The target was a DUF1653 domain-containing protein from Burkholderiaceae.

Target sequence: MQDTDIDAIRQAFALVGEFGEGKTPRYKVASEAEALKLATHRHYKGGLYRRIFEAKHSEIDEIMTVYVHIWPHDTSPWVRPAEMFHGRLEDERVRFAPLAGS

Starting minibinder sequence: RSAAEYRRSASLILRLDPETGEIRILRLGKPEGSAERLRKAVRWMRGIRRLARERGVRLLSLKAYIGPKRAAVEVVVRHKGQEHFFLFELQ

Co-folded model of the target and the binder:
């Protein structure tokens, strides 16, 4: 069987990932002010982070928060339980404080 | 590289449910590398699901394999009674 339809499907899916983008850049921000434009939360130790999405862990019935470190230093992805991400420390400080407009 | 190689090296494996669009974490390690690959992989999976629903393509599986140095999206479709596997590599 000729699979010209399947080749078209594959190509369409490939284009979804490449539409409008060149190489995948690393986030390197020049200043805290630039980072604040990208961040959604500030960690209690001062770092800036962006929450990306939440997802259920397949092995346990626990919601996880997926987020990235923005400032200072290079960006990196992180994952932790959503209850911890949105929660408070034992001393009542907010672990990740939402930023205005987030 | 094959899907098996990406799976073996992945520190984070995600599955997007084709019916609901919900993402589940199948493997959770200490993810390292580019946050952009993670974001692109999620966007790619969501876009593929949207396009497949729009075009009537039957999706069986959508997964992302995210490792320290590389990432890929794996798609499985059923088309005219057969399963087809696609692997899309992220840079």
């Amino acid at each position: 069987m000729q699979d010209t339809d399947i080749d078209a499907i594959r190509q369409a899916f490939a284009l979804v990932g490449e539409f409008g983008e060149g190489k995948t850049p690393r986030y390197k921000v020049a200043s805290e002010a630039e980072a604040l434009k990208l961040a959604t939360h500030r960690h209690y130790k001062g770092g800036l982070y962006r929450r990306i999405f939440e997802a259920k862990h397949s092995e346990i019935d626990e919601i996880m928060t997926v987020y990235v470190h923005i400032w200072p230093h290079d960006t990196s992805p992180w994952v932790r339980p959503a209850e911890m991400f949105h929660g408070r420390l034992e001393d009542e400080r907010v672990r990740f404080a939402p930023l205005a407009g987030s | 590289r094959s899907a098996a190689e990406y799976r073996r090296s992945a520190s984070l494996i995600l599955r997007l449910d084709p019916e609901t669009g919900e993402i589940r974490i199948l493997r959770l390690g200490k993810p390292e590398g580019s946050a952009e690959r993670l974001r692109k992989a999620v966007r790619w999976m969501r876009g593929i699901r949207r396009l497949a629903r729009e075009r009537g393509v039957r999706l069986l599986s959508l997964k992302a394999y995210i490792g320290p140095k590389r990432a890929a999206v794996e798609v499985v479709v059923r088309h005219k009674g057969q399963e087809h596997f696609f692997l899309f590599e992220l840079q």

Every structure and every effect on binding described here came from computation, and none was measured in an experiment.

## Candidate 1

The binder received L28→N in strand 2 and R46→Y in helix 2. Neither original residue had assignable contacts, because the starting design could not be placed reliably on the target. The candidate was inferior by the score and was set aside. Its placement was also uncertain, leaving no structural explanation.

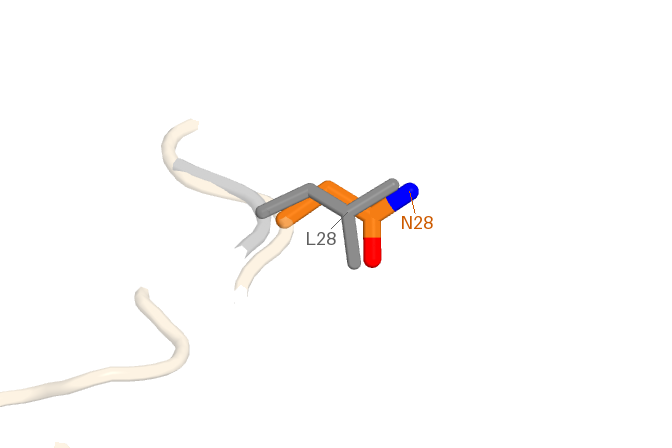
Binder substitution L28→N, with the old binder laid onto the new pose, the old side chain gray and the new one orange; target residues, blue in other close-ups, are too distant to appear. These views use one predicted model apiece and draw its polar contacts as dashes; the text counts only contacts that most of the models share.

## Candidate 2

The starting design, its contacts still undefined, next received I23→L in strand 2 and K40→A in helix 2. The calculation favored the pair, and both were carried forward. A definite pose emerged, with L23 against target F53 and A55 and with A40 grazing target T24. Leucine, which branches farther from the backbone than isoleucine, may have fitted this nonpolar patch better, although its effect was not isolated.

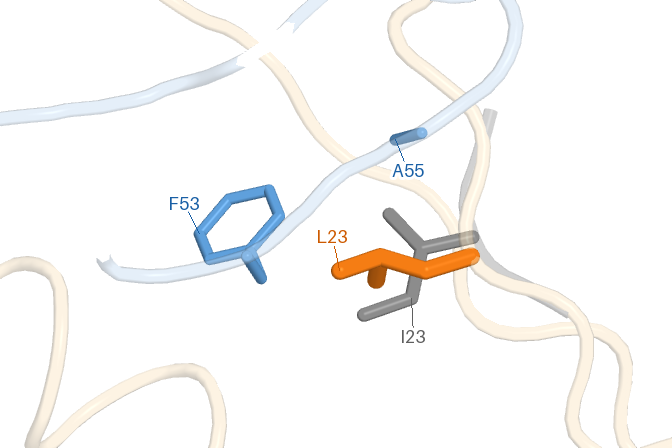
Binder substitution I23→L beside target F53 and A55.

## Candidate 3

I25→Y in strand 2 was paired with F88→Q in strand 5. I25 had rested against target A55, H57 and M64, with backbone-to-backbone hydrogen bonds to target K56 and S58. F88 had covered target R10, F13 and A14. The pair was predicted to be severely damaging, and no reliable pose remained. Tyrosine may have crowded the paired backbones, while glutamine would replace an aromatic surface poorly.

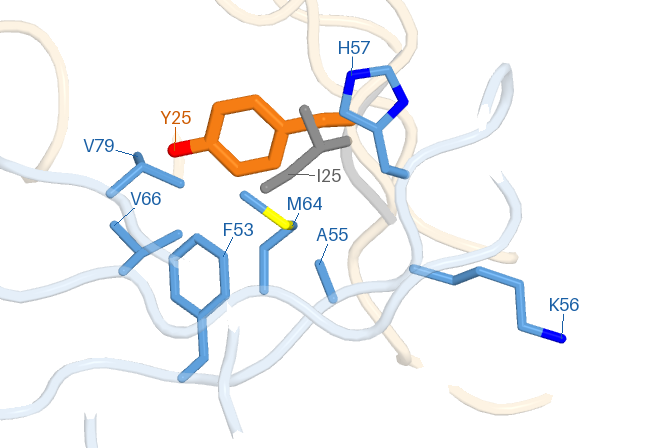
Binder substitution I25→Y among target F53, A55, K56, H57, M64, V66 and V79.

## Candidate 4

L23→V shortened the side chain touching target F53 and A55, and K80→V replaced a loop lysine that had formed a salt bridge with target D5. The modelled interaction became weaker than in candidate 2, and the binder's position became uncertain. Shorter reach at position 23, the missing charge pair, or both could have been responsible.

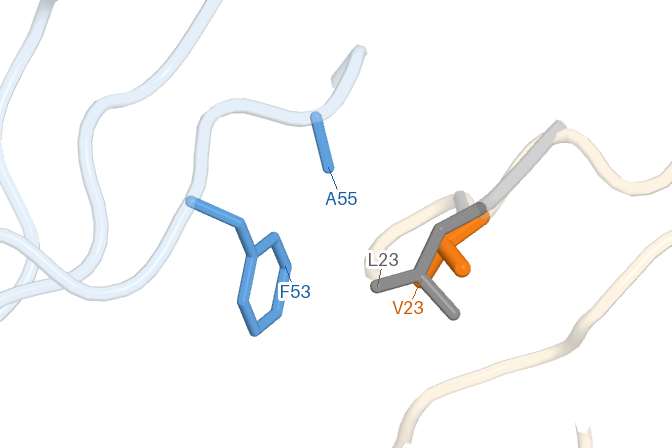
Binder substitution L23→V near target F53 and A55.

## Candidate 5

R50→Q and A52→L both altered helix 2, where binder R50 had made a salt bridge with target E21 and A52 had lain against target F13. The calculation strongly disfavored this candidate and gave no dependable pose. Glutamine lacks the charge for a salt bridge, and leucine may have been too large for the space beside the target's ring.

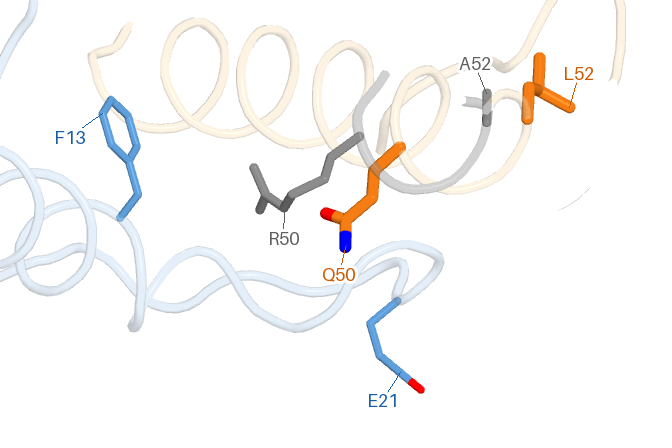
Binder substitutions A52→L and R50→Q with target F13 and E21.

## Candidate 6

L28→Q replaced a strand 2 leucine that had touched target H57 and V79, while V42→M lengthened a helix 2 residue lying against target F53. By the score, the result was far inferior to candidate 2. It could not be placed with confidence. A polar amide may have suited the leucine's site poorly, or methionine may have overfilled the valine's.

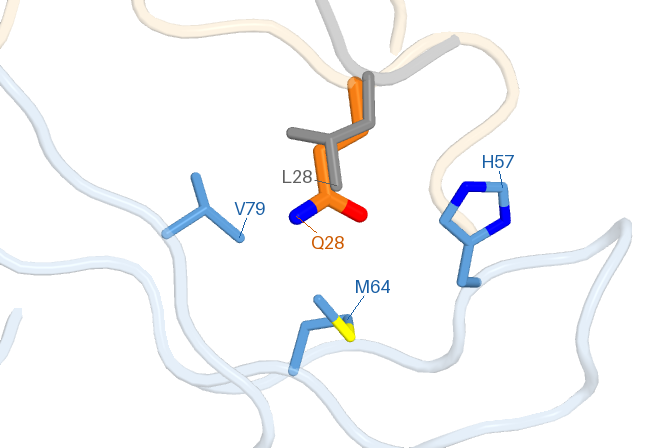
Binder substitution L28→Q, laid onto the earlier design's pose, with target H57, M64 and V79.

## Candidate 7

L23→E was combined with A35→R in helix 2. The leucine had contacted target F53 and A55, and the alanine target Y27 and V68. These substitutions were predicted to impair binding greatly, and no clear arrangement of the complex survived. Both put charges at largely nonpolar contacts, where shedding water would probably be costly.

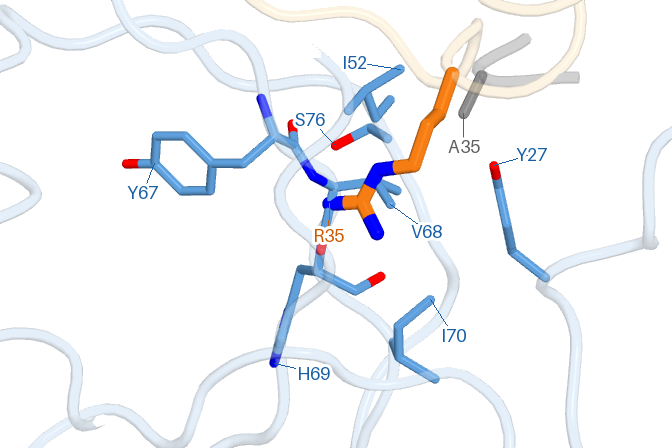
Binder substitution A35→R, laid onto the earlier design's pose, among target residues including Y27, I52 and V68.

## Candidate 8

E32→W changed a loop residue that had only brushed target P77, and R50→H changed the salt-bridge partner of target E21. The modelled interaction grew much weaker, leaving candidate 2 the best design so far. The pose was unresolved. Histidine, shorter and mostly neutral, probably could not maintain the bridge, though the bulky tryptophan may also have interfered.

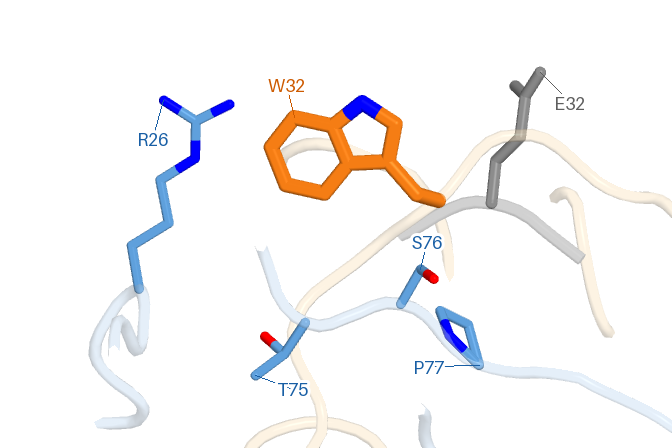
Binder substitution E32→W near target R26, T75, S76 and P77.

## Candidate 9

P31→L replaced a loop proline lying against target P77 and W78, and F85→P replaced a strand 5 residue with no consistent target contact. The calculation strongly favored this candidate, which became the best design so far.

L31 kept the proline's partners and also reached target V79, while P85 lightly touched target R10. Elsewhere, L23 gained a backbone hydrogen bond with target K56. Broader nonpolar packing by L31 was a plausible cause, but a contribution from P85 could not be excluded.

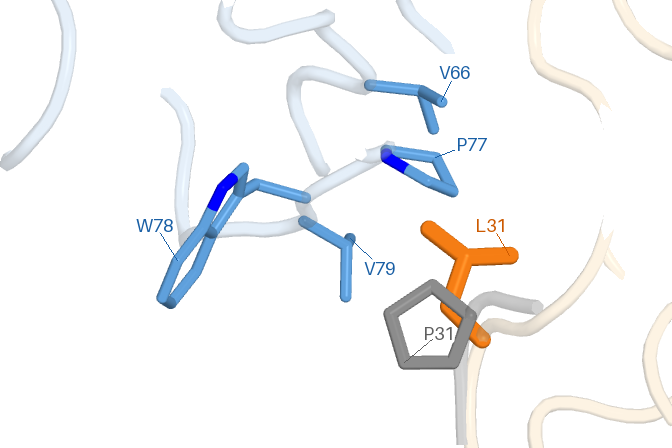
Binder substitution P31→L with target V66, P77, W78 and V79.

## Candidate 10

L31→V and E32→V altered the same loop, where L31 had spanned target P77, W78 and V79 and E32 had skimmed target P77. The candidate proved far inferior to candidate 9 by the score and had no trustworthy pose. Valine may have lacked leucine's reach, or adjacent beta-branched residues may have reshaped the loop.

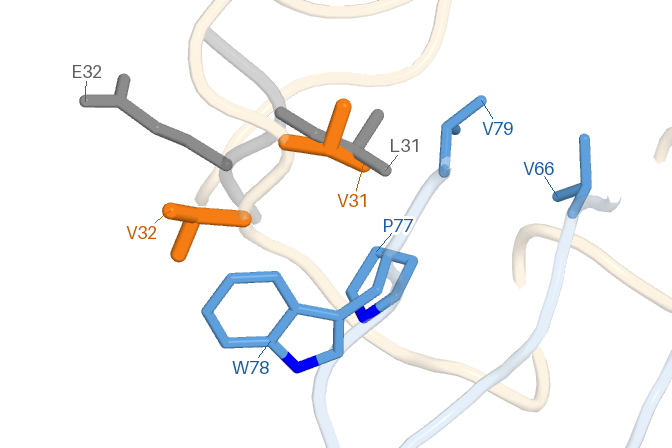
Binder substitutions L31→V and E32→V with target V66, P77, W78 and V79.

## Candidate 11

Helix 2 received E36→N and R46→E. E36 had lain against target T24, R26 and Y27, hydrogen bonding to the backbone of the last, whereas R46 had scarcely reached target F53. The pair was predicted to be damaging and was not kept.

N36 touched target T24 and P25 and hydrogen bonded to the backbone of target P25 and Y27. E46 made no lasting contact, and L23 lost its backbone bond to target K56. The new hydrogen bonding apparently did not offset the losses.

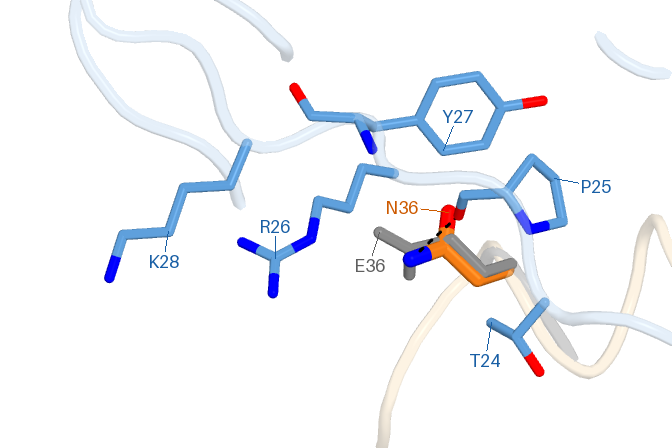
Binder substitution E36→N beside target T24 through K28.

## Candidate 12

R24→N removed a strand 2 positive charge close to the likewise positive target K56, and V42→M again changed a contact with target F53. The modelled interaction weakened sharply, and the pose became uncertain despite the expected relief of repulsion. Because candidate 6 also carried methionine here, crowding at position 42 was a reasonable suspicion, though never tested alone.

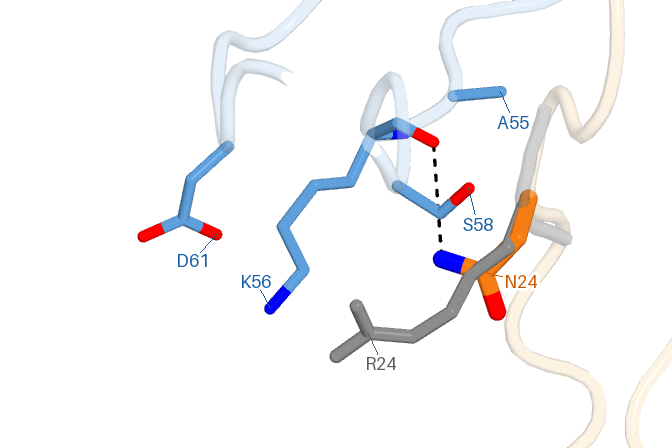
Binder substitution R24→N near target A55, K56, S58 and D61.

## Candidate 13

L14→K in strand 1 accompanied F86→L in strand 5. L14 had touched target F53, and F86 had lain across target I6, I9, R10 and F13. The calculation heavily disfavored the combination and could not settle its placement. A charge beside target F53 and reduced coverage of the target helix were both plausible penalties.

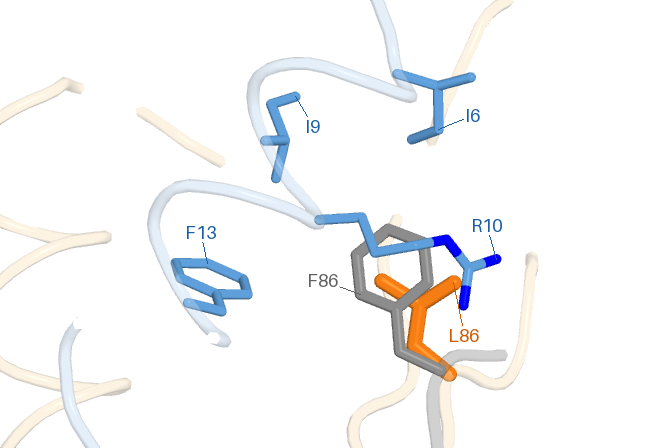
Binder substitution F86→L, laid onto the earlier design's pose, with target I6, I9, R10 and F13.

## Candidate 14

H79→W in strand 4 was made together with F86→R. H79 had hydrogen bonded to the backbone of target T4 and, like F86, had contacted target I6 and I9. Binding was predicted to be greatly impaired, with no credible pose. Tryptophan may have been too bulky, and arginine probably matched this mostly nonpolar helix face poorly.

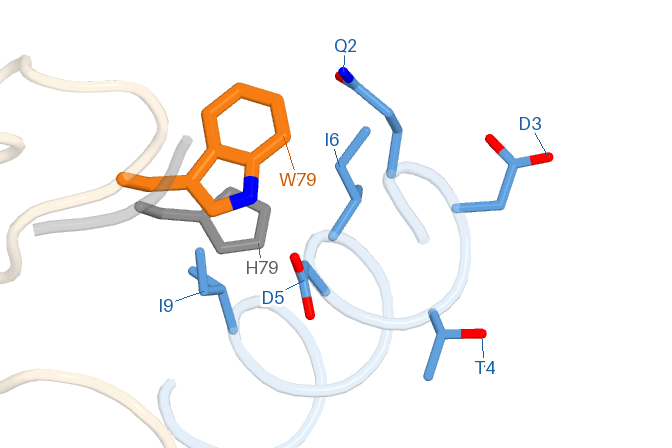
Binder substitution H79→W with target Q2 through I6 and I9.

## Candidate 15

E36→F and R43→E were introduced into helix 2 of candidate 9. E36 had engaged target T24, R26 and Y27, while R43 had touched target E21 and hydrogen bonded to its backbone. The pair was predicted to be advantageous, and both substitutions entered the best design so far.

F36 rested on target T24 and R26 without the hydrogen bond to target Y27. E43 had no persistent partner, and binder L38 lost contact with target F53. These changes, mainly losses, did not explain the gain.

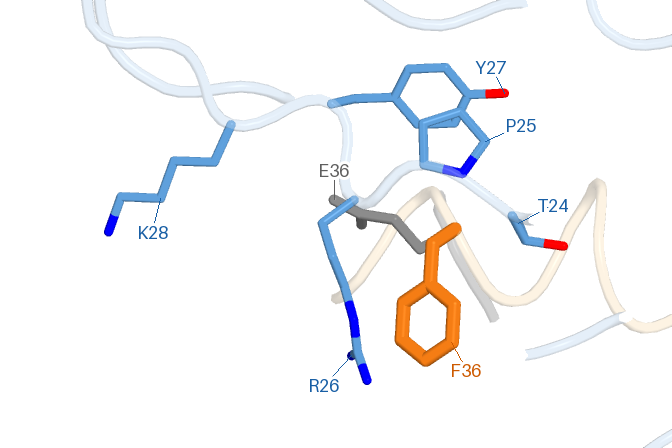
Binder substitution E36→F beside target T24 through K28.

## Candidate 16

W44→A in helix 2 was paired with H84→L in strand 5. W44 had covered target A14, V16 and G17 and hydrogen bonded to the backbone of target F13, while H84 had touched target I6. The result was inferior to candidate 15 by the score.

L84 still touched target I6, A44 met target G17 and F19, and binder I48 also reached target F19. H79, however, lost target I9. The likeliest cost was removing tryptophan's broad ring and hydrogen bond.

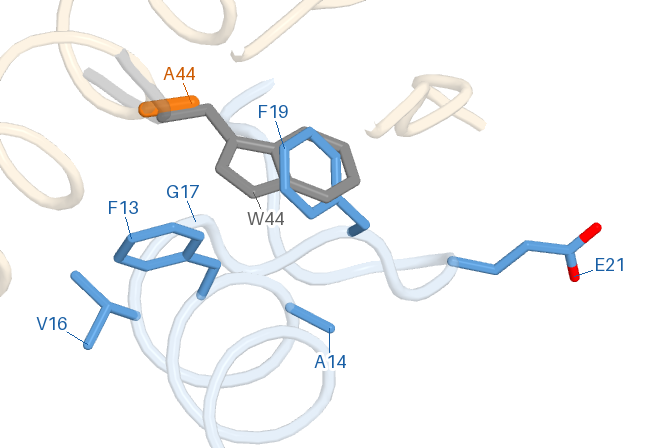
Binder substitution W44→A with target F13, A14, V16, G17, F19 and E21.

## Candidate 17

In helix 2, F36→E restored glutamate where phenylalanine had touched target T24 and R26. R39→L replaced an arginine that had hydrogen bonded to target Y27, touched target I52 and sat near the like-charged target R50. The pair was predicted to be tolerated, with little change, and candidate 15 was retained.

E36 contacted target R26 and Y27, regaining the bond to the latter's backbone, and L39 met target T24. Elsewhere, L23 lost target A55, and I25 lost a hydrogen bond to target S58. Gains, including reduced repulsion, may have balanced the losses.

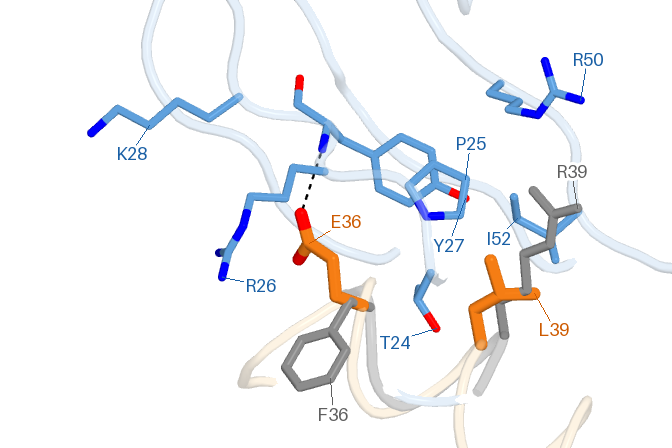
Binder substitutions F36→E and R39→L with target T24 through K28, R50 and I52.

## Candidate 18

I48→L changed a helix 2 contact with target F13, and V57→W enlarged a loop residue touching target I9. The calculation disfavored the pair relative to candidate 15.

L48 added target V16, and W57 added target A12 and F13. Binder V77 also reached target F13, and the F36 backbone hydrogen bonded to target T24. However, binder W44, A52 and H79 lost their packing against target A14, F13 and I9, respectively. The large tryptophan may have displaced neighbors that already fitted well.

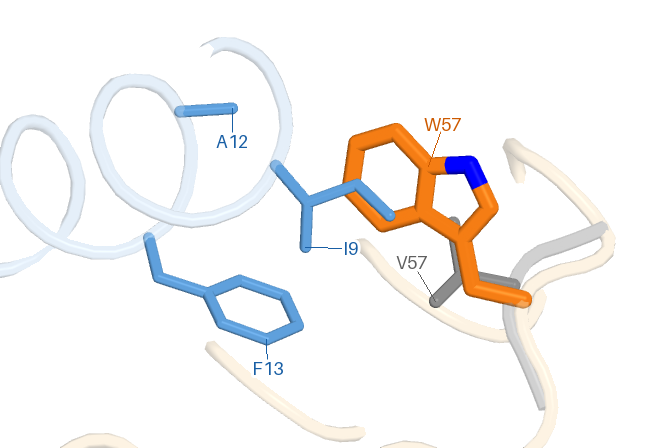
Binder substitution V57→W with target I9, A12 and F13.

## What the predictions favored

Candidate 15 was the best overall and far superior to the start by the score. It carried I23→L, P31→L, E36→F, K40→A, R43→E and F85→P, and its interface was modelled with confidence.

Final sequence: RSAAEYRRSASLILRLDPETGELRILRLGKLEGSAFRLRAAVEWMRGIRRLARERGVRLLSLKAYIGPKRAAVEVVVRHKGQEHPFLFELQ

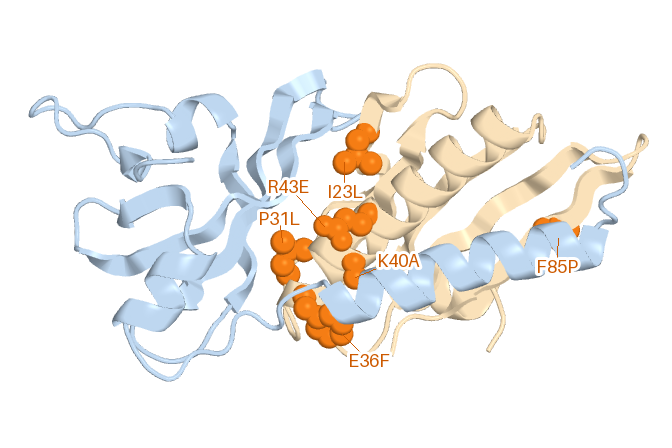
The final complex, with the target pale blue, the binder pale orange and side chains that differ from the start as orange spheres.

Because substitutions came in pairs, preferences at single positions remained inferences. Against the target's strands, the predictions favored aliphatic binder residues: L14, L23 and V42 around target F53, L28 and L31 around target V79, and I25 where the backbones paired. Against the target's helix from I6 to G17, they favored aromatic binder residues W44, F86 and F88, supported by H79, I48 and the compact A52 and V57. Arginine was preferred at binder position 50, whereas position 36 accommodated phenylalanine or glutamate, depending on the accompanying substitutions.

The predictions argued against charged or polar replacements in either nonpolar patch, against shortening binder L23 or L31 to valine, and against extra bulk at binder positions 25, 42, 52, 57 and 79.